Student: The target is a bacterial site-specific DNA-methyltransferase (adenine-specific): MKQQELTAKNLKSALWETLNEVRSGKMEPGQADSVASQAREILRTTNTQLRVAQQSKRPVAVDVINFAEK

The starting nanobody, numbered sequentially, is: QVQLQESGGGLVAAGGSLRLSCAASGNSSILLIMGWYRQAPGKERELVASIFYAGLTDYADSVKGRFTISRDNAKNTVYLAMASLKPEDTAVYYCAAAHFVGSLASIRYEGGYDYWGQGTQVTVSS

Predicted structure:
Amino acid sequence: MKQQELTAKNLKSALWETLNEVRSGKMEPGQADSVASQAREILRTTNTQLRVAQQSKRPVAVDVINFAEK
Amino acid sequence: QVQLQESGGGLVAAGGSLRLSCAASGNSSILLIMGWYRQAPGKERELVASIFYAGLTDYADSVKGRFTISRDNAKNTVYLAMASLKPEDTAVYYCAAAHFVGSLASIRYEGGYDYWGQGTQVTVSS
Repeated sequence: MKQQELTAKNLKSALWETLNEVRSGKMEPGQADSVASQAREILRTTNTQLRVAQQSKRPVAVDVINFAEK
Repeated sequence: QVQLQESGGGLVAAGGSLRLSCAASGNSSILLIMGWYRQAPGKERELVASIFYAGLTDYADSVKGRFTISRDNAKNTVYLAMASLKPEDTAVYYCAAAHFVGSLASIRYEGGYDYWGQGTQVTVSS
């Protein structure tokens, strides 16, 4: 699998590749569920960080900006 | 439970290369993240690189472009290819792994990892 930096764009691509691996029989559905759960939780906690920054009128953390925009 | 065993450390001249390996043994649950930390004498342990089961990577700025992390999911093994080594890369390198991490912050903090190897010494001579 191609190595890519952890960003939202690349996470989306990795999830698409995971779906294709399940379809082709290269990945068990349980393994794919684990990958999806990991991705979902990262996205949920990132959204929480964005909401806190908005509510508190503070800058968004740099690691969140890099994840979301690169 | 899960045990991590590093190999591949040693003494190398500046500008040289080494390849570290870390094999996970024990039970059965998928290790969704694996990675490498390092600790130089008198310093805090720091992230070098981490890699998700799906192949996504995160690197410390100080090693980006010189080090490459990879994993073989069938063997539960993570690798660190180190090139253009500098004396400041001298440290004990630790393999780390977790079944699950919940946030971007957890990826970079040692507390986010469930399992740790014993460490392998890398020494880069000038």

Tutor: All structures and binding effects here are inferred by computation, not observed.

Student: The binder's Val101, in CDR3, hydrogen-bonds through its backbone to target Gln38. Would the p.Val101Phe variant be preferred over the parent sequence?

Tutor: No, the parent is predicted to bind better. The variant has no reliable placement, perhaps because a ring is too bulky here.

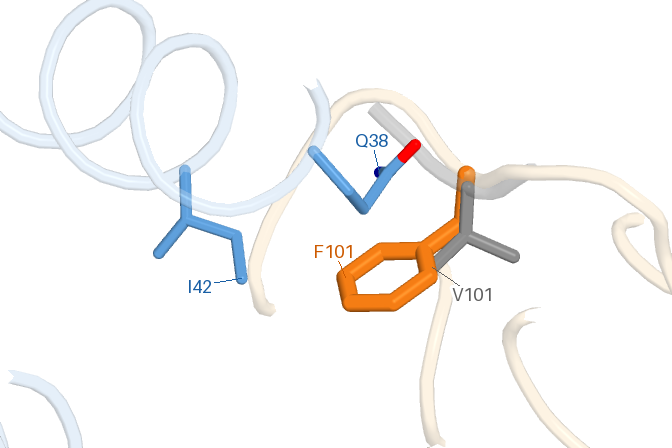
p.Val101Phe near target Gln38 and Ile42, with the old side chain gray, the new one orange and target residues blue. Here and below, any dashes link polar atoms that lie close in one sampled model; the discussion ignores those that don't recur across predictions.

Student: Thr57 in CDR2 pairs backbones with target Gln4 and Leu6 and makes another hydrogen bond to Gln4's backbone; Arg108 has no lasting contact. What consequence do p.Thr57Ser and p.Arg108Gly together have?

Tutor: Predicted binding weakens, and the pose is uncertain. Serine and glycine might both loosen their loops, but their effects cannot be separated.

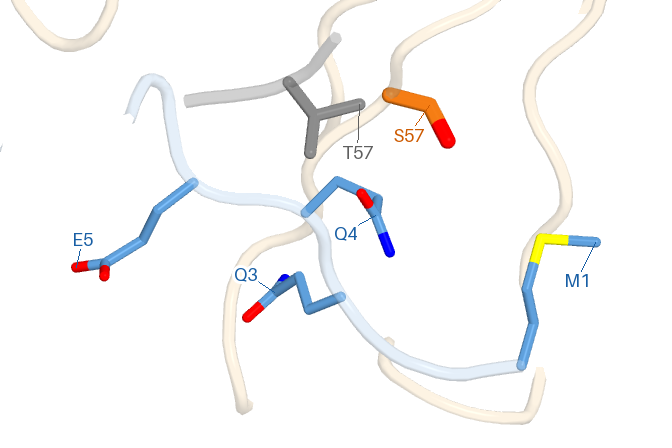
p.Thr57Ser beside target Gln3, Gln4 and Glu5.

Student: In CDR3, Phe100 rests against target Ser37, Gln38 and Glu41, and Ser103 against Thr45. What does combining p.Phe100Ser and p.Ser103Gln do to affinity?

Tutor: Reduces it, by prediction, leaving no dependable pose. Losing the ring's cover of the target helix could be responsible, as could the longer side chain at 103.

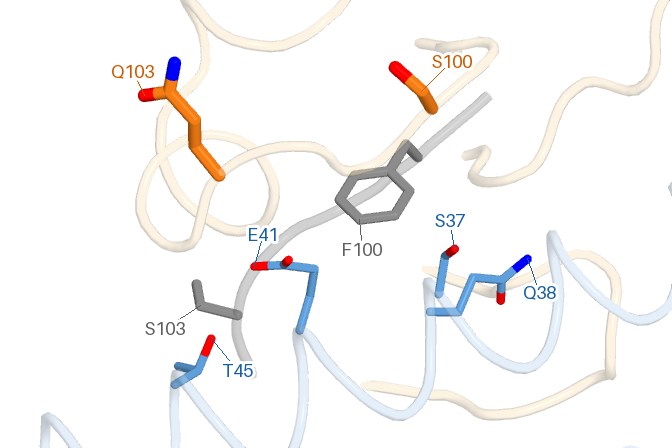
p.Phe100Ser and p.Ser103Gln with target Ser37, Gln38, Glu41 and Thr45.

Student: Tyr53 in CDR2 hydrogen-bonds to target Gln31. Would p.Tyr53Phe be preferred?

Tutor: Yes, it is predicted to bind better and becomes the parent sequence. The ring packs against Gln31, and binder Leu104 gains contact with target Asp63. With target Met27 and Val35 nearby, a nonpolar ring may suit this patch better than one bearing a hydroxyl.

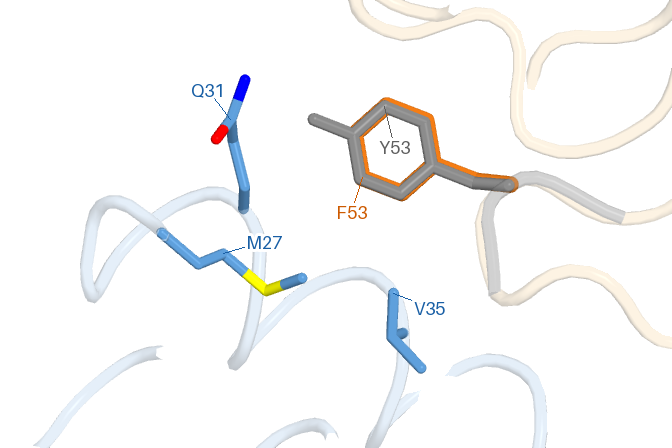
p.Tyr53Phe among target Met27, Gln31 and Val35.

Student: Thr57 still has its hydrogen bonds to the backbone of target Gln4 and Leu6. What follows from p.Thr57Ile?

Tutor: Modelled binding becomes much stronger, making this the parent. Isoleucine gives up the extra bond to Gln4, keeps the backbone pairing and adds packing against target Gln3. Covering more of the target's N-terminal segment seems worth more than the hydroxyl.

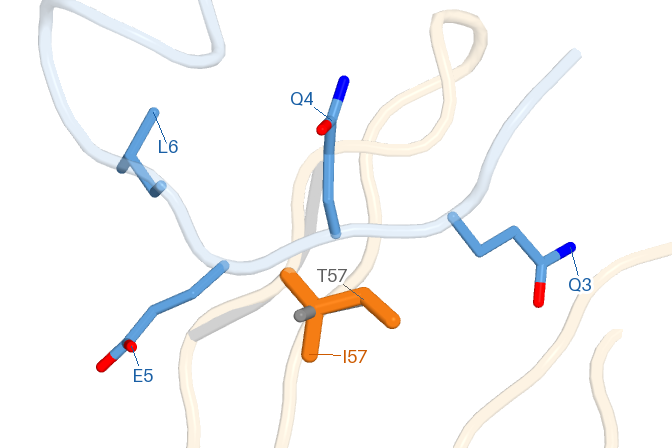
p.Thr57Ile along target Gln3, Gln4, Glu5 and Leu6.

Student: So Ile57 touches target Gln3, while the binder's Gly102 backbone bonds to target Ile42 and Thr45. What do p.Ile57Tyr and p.Gly102Lys do to affinity?

Tutor: They raise predicted affinity, and both carry forward. Tyr57 keeps the pairing and lies across Gln3, Gln4 and Glu5. Lys102 retains only the Thr45 bond, and binder Phe52 loses contact with Ile42. The ring's broader cover may explain the gain, though neither substitution can be credited alone.

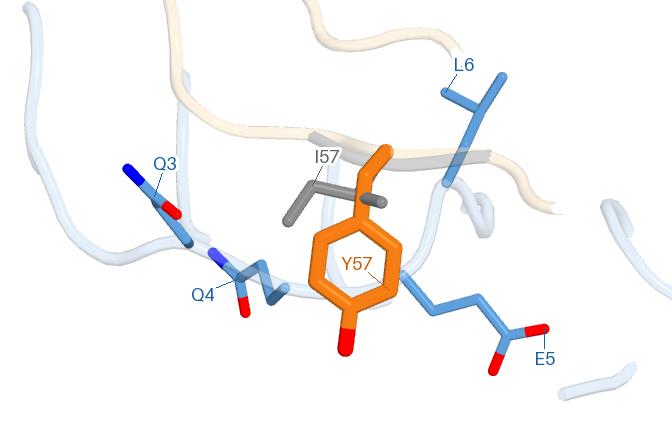
p.Ile57Tyr along target Gln3, Gln4, Glu5 and Leu6.

Student: The binder's Gly55 shares a backbone hydrogen bond with target Gln4, and Ser103 touches Thr45. Would a variant with p.Gly55His and p.Ser103Asn be preferred?

Tutor: No, the parent is expected to bind far better, and the variant finds no settled position. Both substitutions enlarge small interface residues, so either might cause crowding.

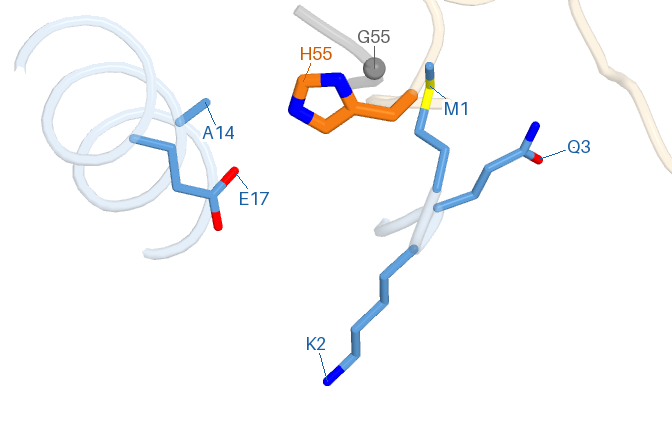
p.Gly55His near target Met1, Lys2, Gln3, Ala14 and Glu17.

Student: In the current parent, Phe53 lies against target Met27 and Val35. How does p.Phe53Lys affect binding?

Tutor: Predicted binding becomes much weaker, with no trustworthy pose. Putting a charge against these nonpolar side chains probably costs water contacts that the target cannot replace.

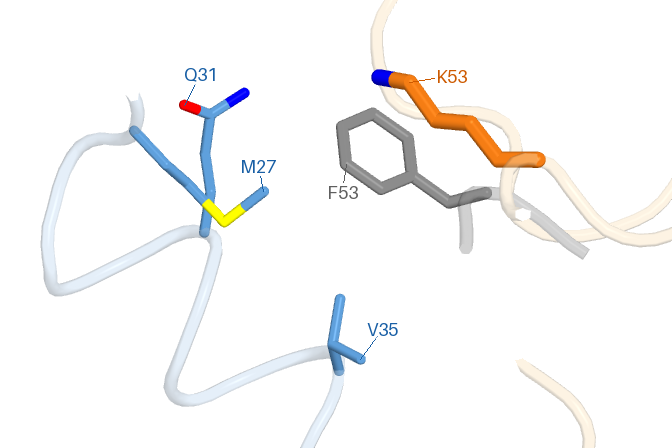
p.Phe53Lys among target Met27, Gln31 and Val35.

Student: Besides Phe53 on that patch, the binder has Leu104 among target Leu6, Ile42, Val64 and Phe67. What do p.Phe53Trp and p.Leu104Phe do to affinity?

Tutor: They reduce computed affinity sharply, and the placement is unclear. Both remain hydrophobic but grow larger, so one or both may overfill their sites.

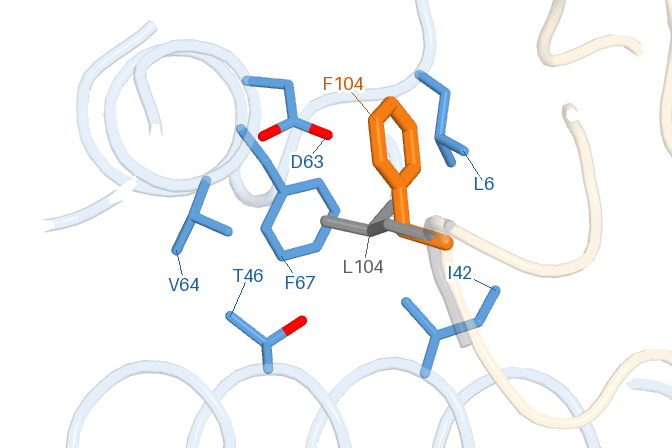
p.Leu104Phe among target Leu6, Ile42, Val64 and Phe67.

Student: Would p.Leu104Gln alone, replacing the leucine in that same cluster, be preferred?

Tutor: No, the parent is predicted to bind far better. Gln104 touches only target Phe67. Binder Lys102 loses its bond to Thr45, although Phe52 regains Ile42. A polar amide seems a poor substitute for leucine in this greasy pocket.

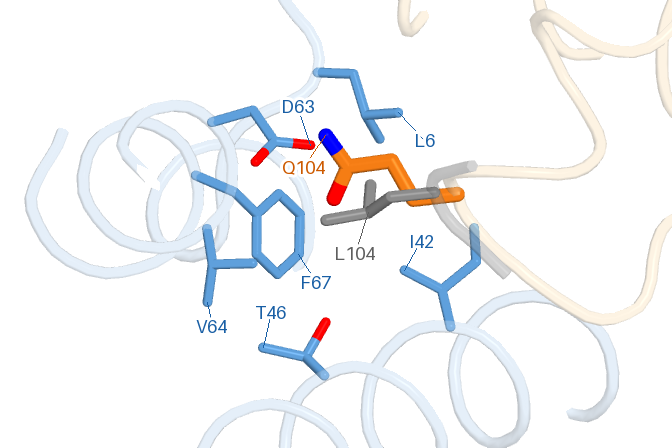
p.Leu104Gln among target Leu6, Ile42, Val64 and Phe67.

Student: Next door, Ser103 sits against target Thr45. What consequence does p.Ser103Arg have?

Tutor: Modelled binding becomes far weaker. Arg103 still touches Thr45, so the contacts do not explain the loss. A long, charged side chain may be hard to accommodate, consistent with the earlier variants that enlarged this residue.

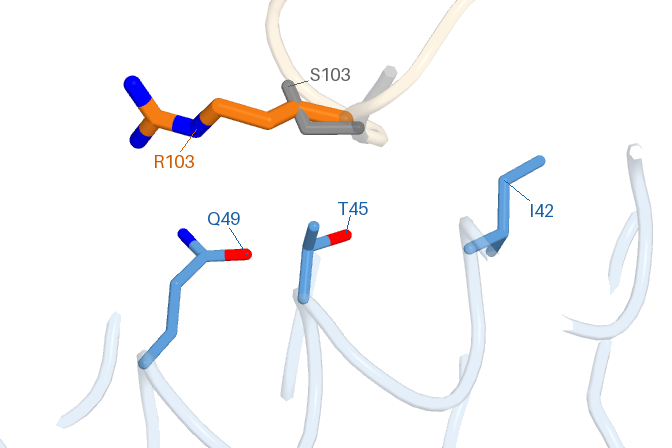
p.Ser103Arg near target Ile42, Thr45 and Gln49.

Student: Returning to Gly55 and its backbone bond with target Gln4, what does p.Gly55Asn alone do to affinity?

Tutor: Reduces it greatly in the prediction, and no convincing pose emerges. Asparagine can often adopt glycine's unusual backbone angles, so the problem may be room for a side chain. That would fit the histidine variant too.

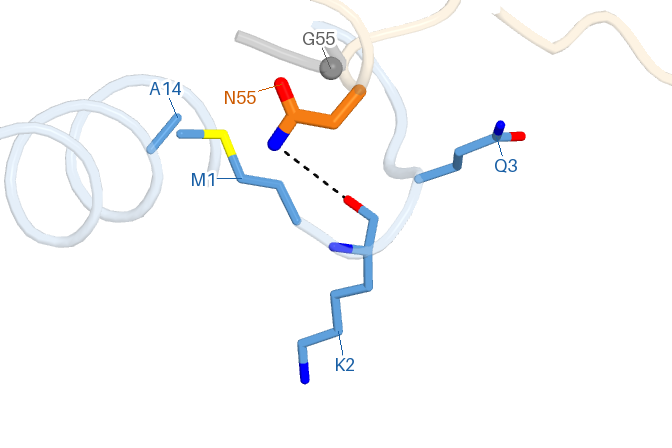
p.Gly55Asn near target Met1, Lys2, Gln3 and Ala14.

Student: The binder's Ala54 only grazes target Met1, Lys2, Ala14 and Val35. Would p.Ala54Ile be preferred?

Tutor: No; neither is predicted to bind appreciably better, so the parent stays. Ile54 packs against Met1, Ala14 and Val35, but binder Phe53 loses Val35. The gain and loss may cancel.

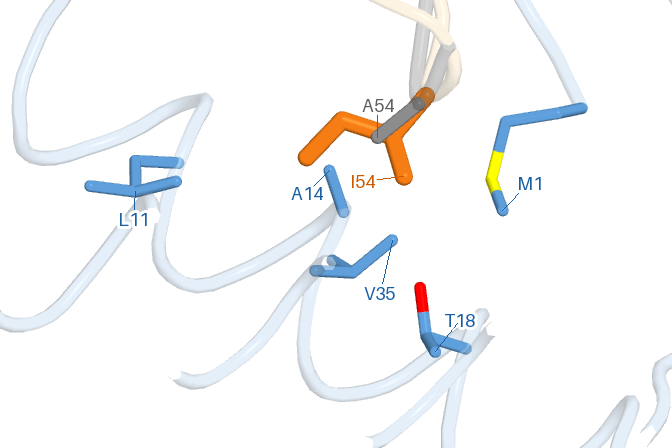
p.Ala54Ile near target Met1, Ala14 and Val35.

Student: Leu56 in CDR2 nestles among target Gln4, Leu6, Asn10, Leu11 and Ala14. What follows from p.Leu56Phe?

Tutor: Predicted binding becomes much weaker, without a well-defined pose. Leucine sits where the N-terminal segment meets a helix, and a rigid, wider ring probably does not fit that corner.

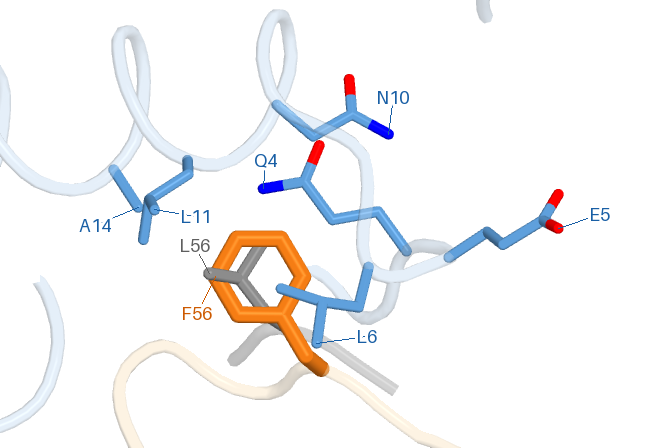
p.Leu56Phe among target Gln4, Leu6, Asn10, Leu11 and Ala14.

Student: With Phe53 on target Met27 and Val35, and Ser103 on Thr45, what do p.Phe53Ser and p.Ser103Tyr do to affinity?

Tutor: They lower expected affinity greatly, and the binder's position is unresolved. Serine would leave the nonpolar patch uncovered, while tyrosine adds bulk at 103. Either could account for it.

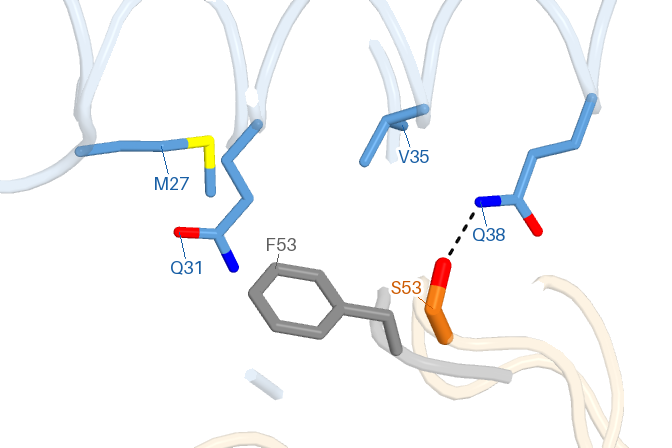
p.Phe53Ser near target Met27, Gln31, Val35 and Gln38.

Student: Ala54 brushes the target around Met1 and Ala14, and Arg108 has no stable partner. Would p.Ala54Ile together with p.Arg108Ala be preferred?

Tutor: No; predicted binding is about equal, and the parent remains. Ile54 again meets target Met1, Ala14 and Val35 as Phe53 loses Val35, and Ala108 makes no lasting contact. Since p.Ala54Ile alone behaves similarly, the arginine side chain appears dispensable.

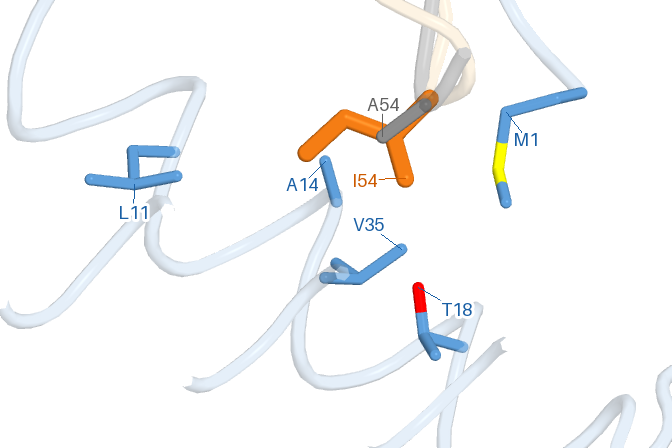
p.Ala54Ile with target Met1, Leu11, Ala14, Thr18 and Val35.

Student: Tyr57 covers target Gln3, Gln4 and Glu5 and pairs backbones with Gln4 and Leu6. What consequence does p.Tyr57Phe have?

Tutor: Essentially none in the prediction, so tyrosine stays. Phe57 keeps all those contacts, suggesting that the ring and backbone do the work and the hydroxyl adds little.

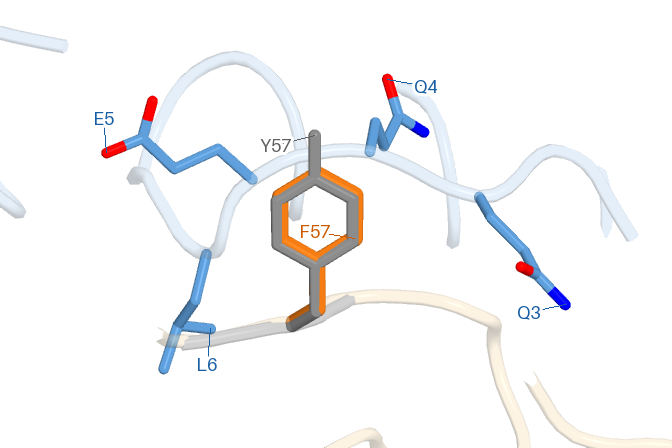
p.Tyr57Phe along target Gln3, Gln4, Glu5 and Leu6.

Student: Given Ala54's light contact with target Met1, Lys2, Ala14 and Val35, what does p.Ala54Ser do to affinity?

Tutor: Leaves predicted affinity about where it is, and the parent stands. Serine skims the same residues. Together with the isoleucine variants, this suggests a tolerant position.

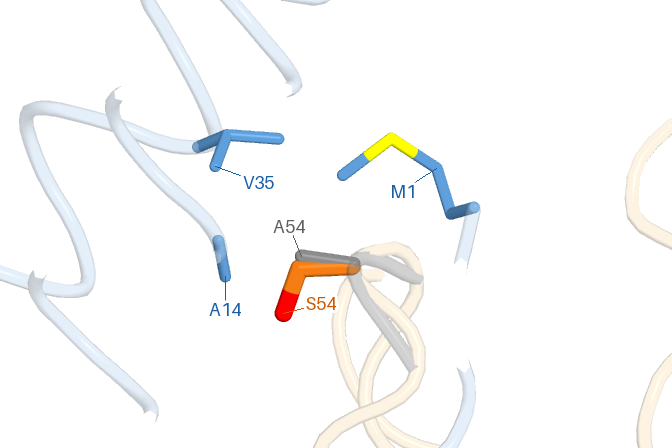
p.Ala54Ser near target Met1, Ala14 and Val35.

Student: Phe52 in CDR2 leans on target Leu6 and Gln38. Would p.Phe52His be preferred?

Tutor: No, the parent is predicted to bind better. His52 keeps Gln38 but exchanges Leu6 for Val35, while binder Phe53 picks up Gln31. The smaller, more polar ring probably makes a poorer partner for Leu6.

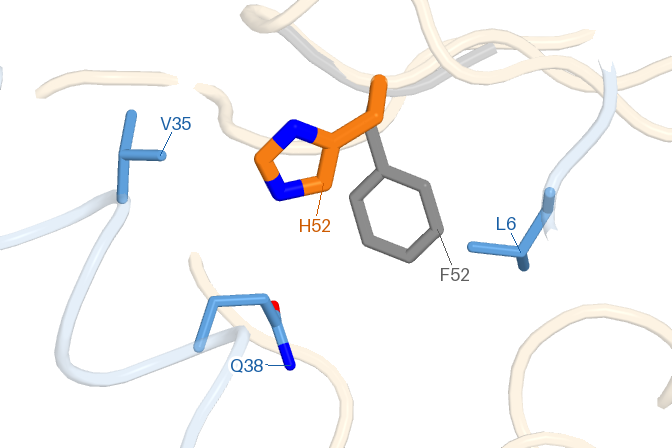
p.Phe52His near target Leu6, Val35 and Gln38.

Student: Which design is best overall?

Tutor: The one carrying p.Tyr53Phe, p.Thr57Tyr and p.Gly102Lys relative to the start. It is predicted to bind far better than the starting nanobody, with a confidently modelled interface.

Its sequence is: QVQLQESGGGLVAAGGSLRLSCAASGNSSILLIMGWYRQAPGKERELVASIFFAGLYDYADSVKGRFTISRDNAKNTVYLAMASLKPEDTAVYYCAAAHFVKSLASIRYEGGYDYWGQGTQVTVSS

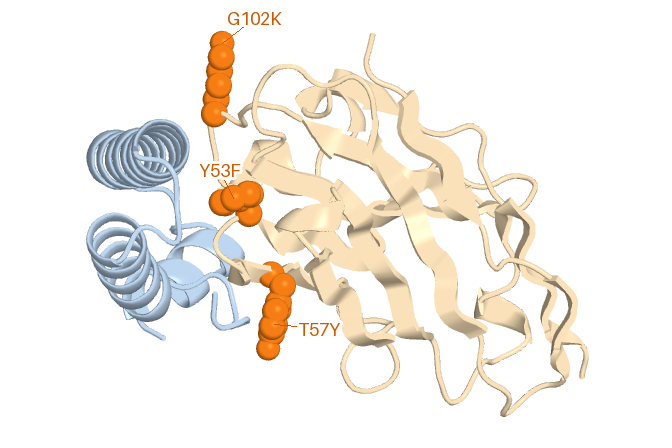
The final complex, with the target pale blue, the binder pale orange and side chains that differ from the start as orange spheres.

Student: What does this target want from a binder?

Tutor: The predictions favor a CDR2 that pairs backbones with the target's N-terminal segment, through Gly55 and position 57. At 57 they favor a sizeable side chain, such as isoleucine or an aromatic ring, lying over target Gln3. They also favor well-fitted hydrophobic residues: Phe52 on target Leu6 and Gln38, Phe53 on Met27 and Val35, Leu56 beside Leu11 and Ala14, and Leu104 among Leu6, Ile42, Val64 and Phe67.

Along the target helix bearing Gln38 and Thr45, the favored design has Phe100 for packing, backbone hydrogen bonds from Val101 and Lys102, and a small Ser103, though the separate contributions of Phe100 and Lys102 are unknown. Position 54 tolerates alanine, serine or isoleucine, and 108 accepts alanine.

The predictions argue against polar or charged replacements at 52, 53 and 104, against phenylalanine at 56 or 101, and against enlarging Gly55 or Ser103.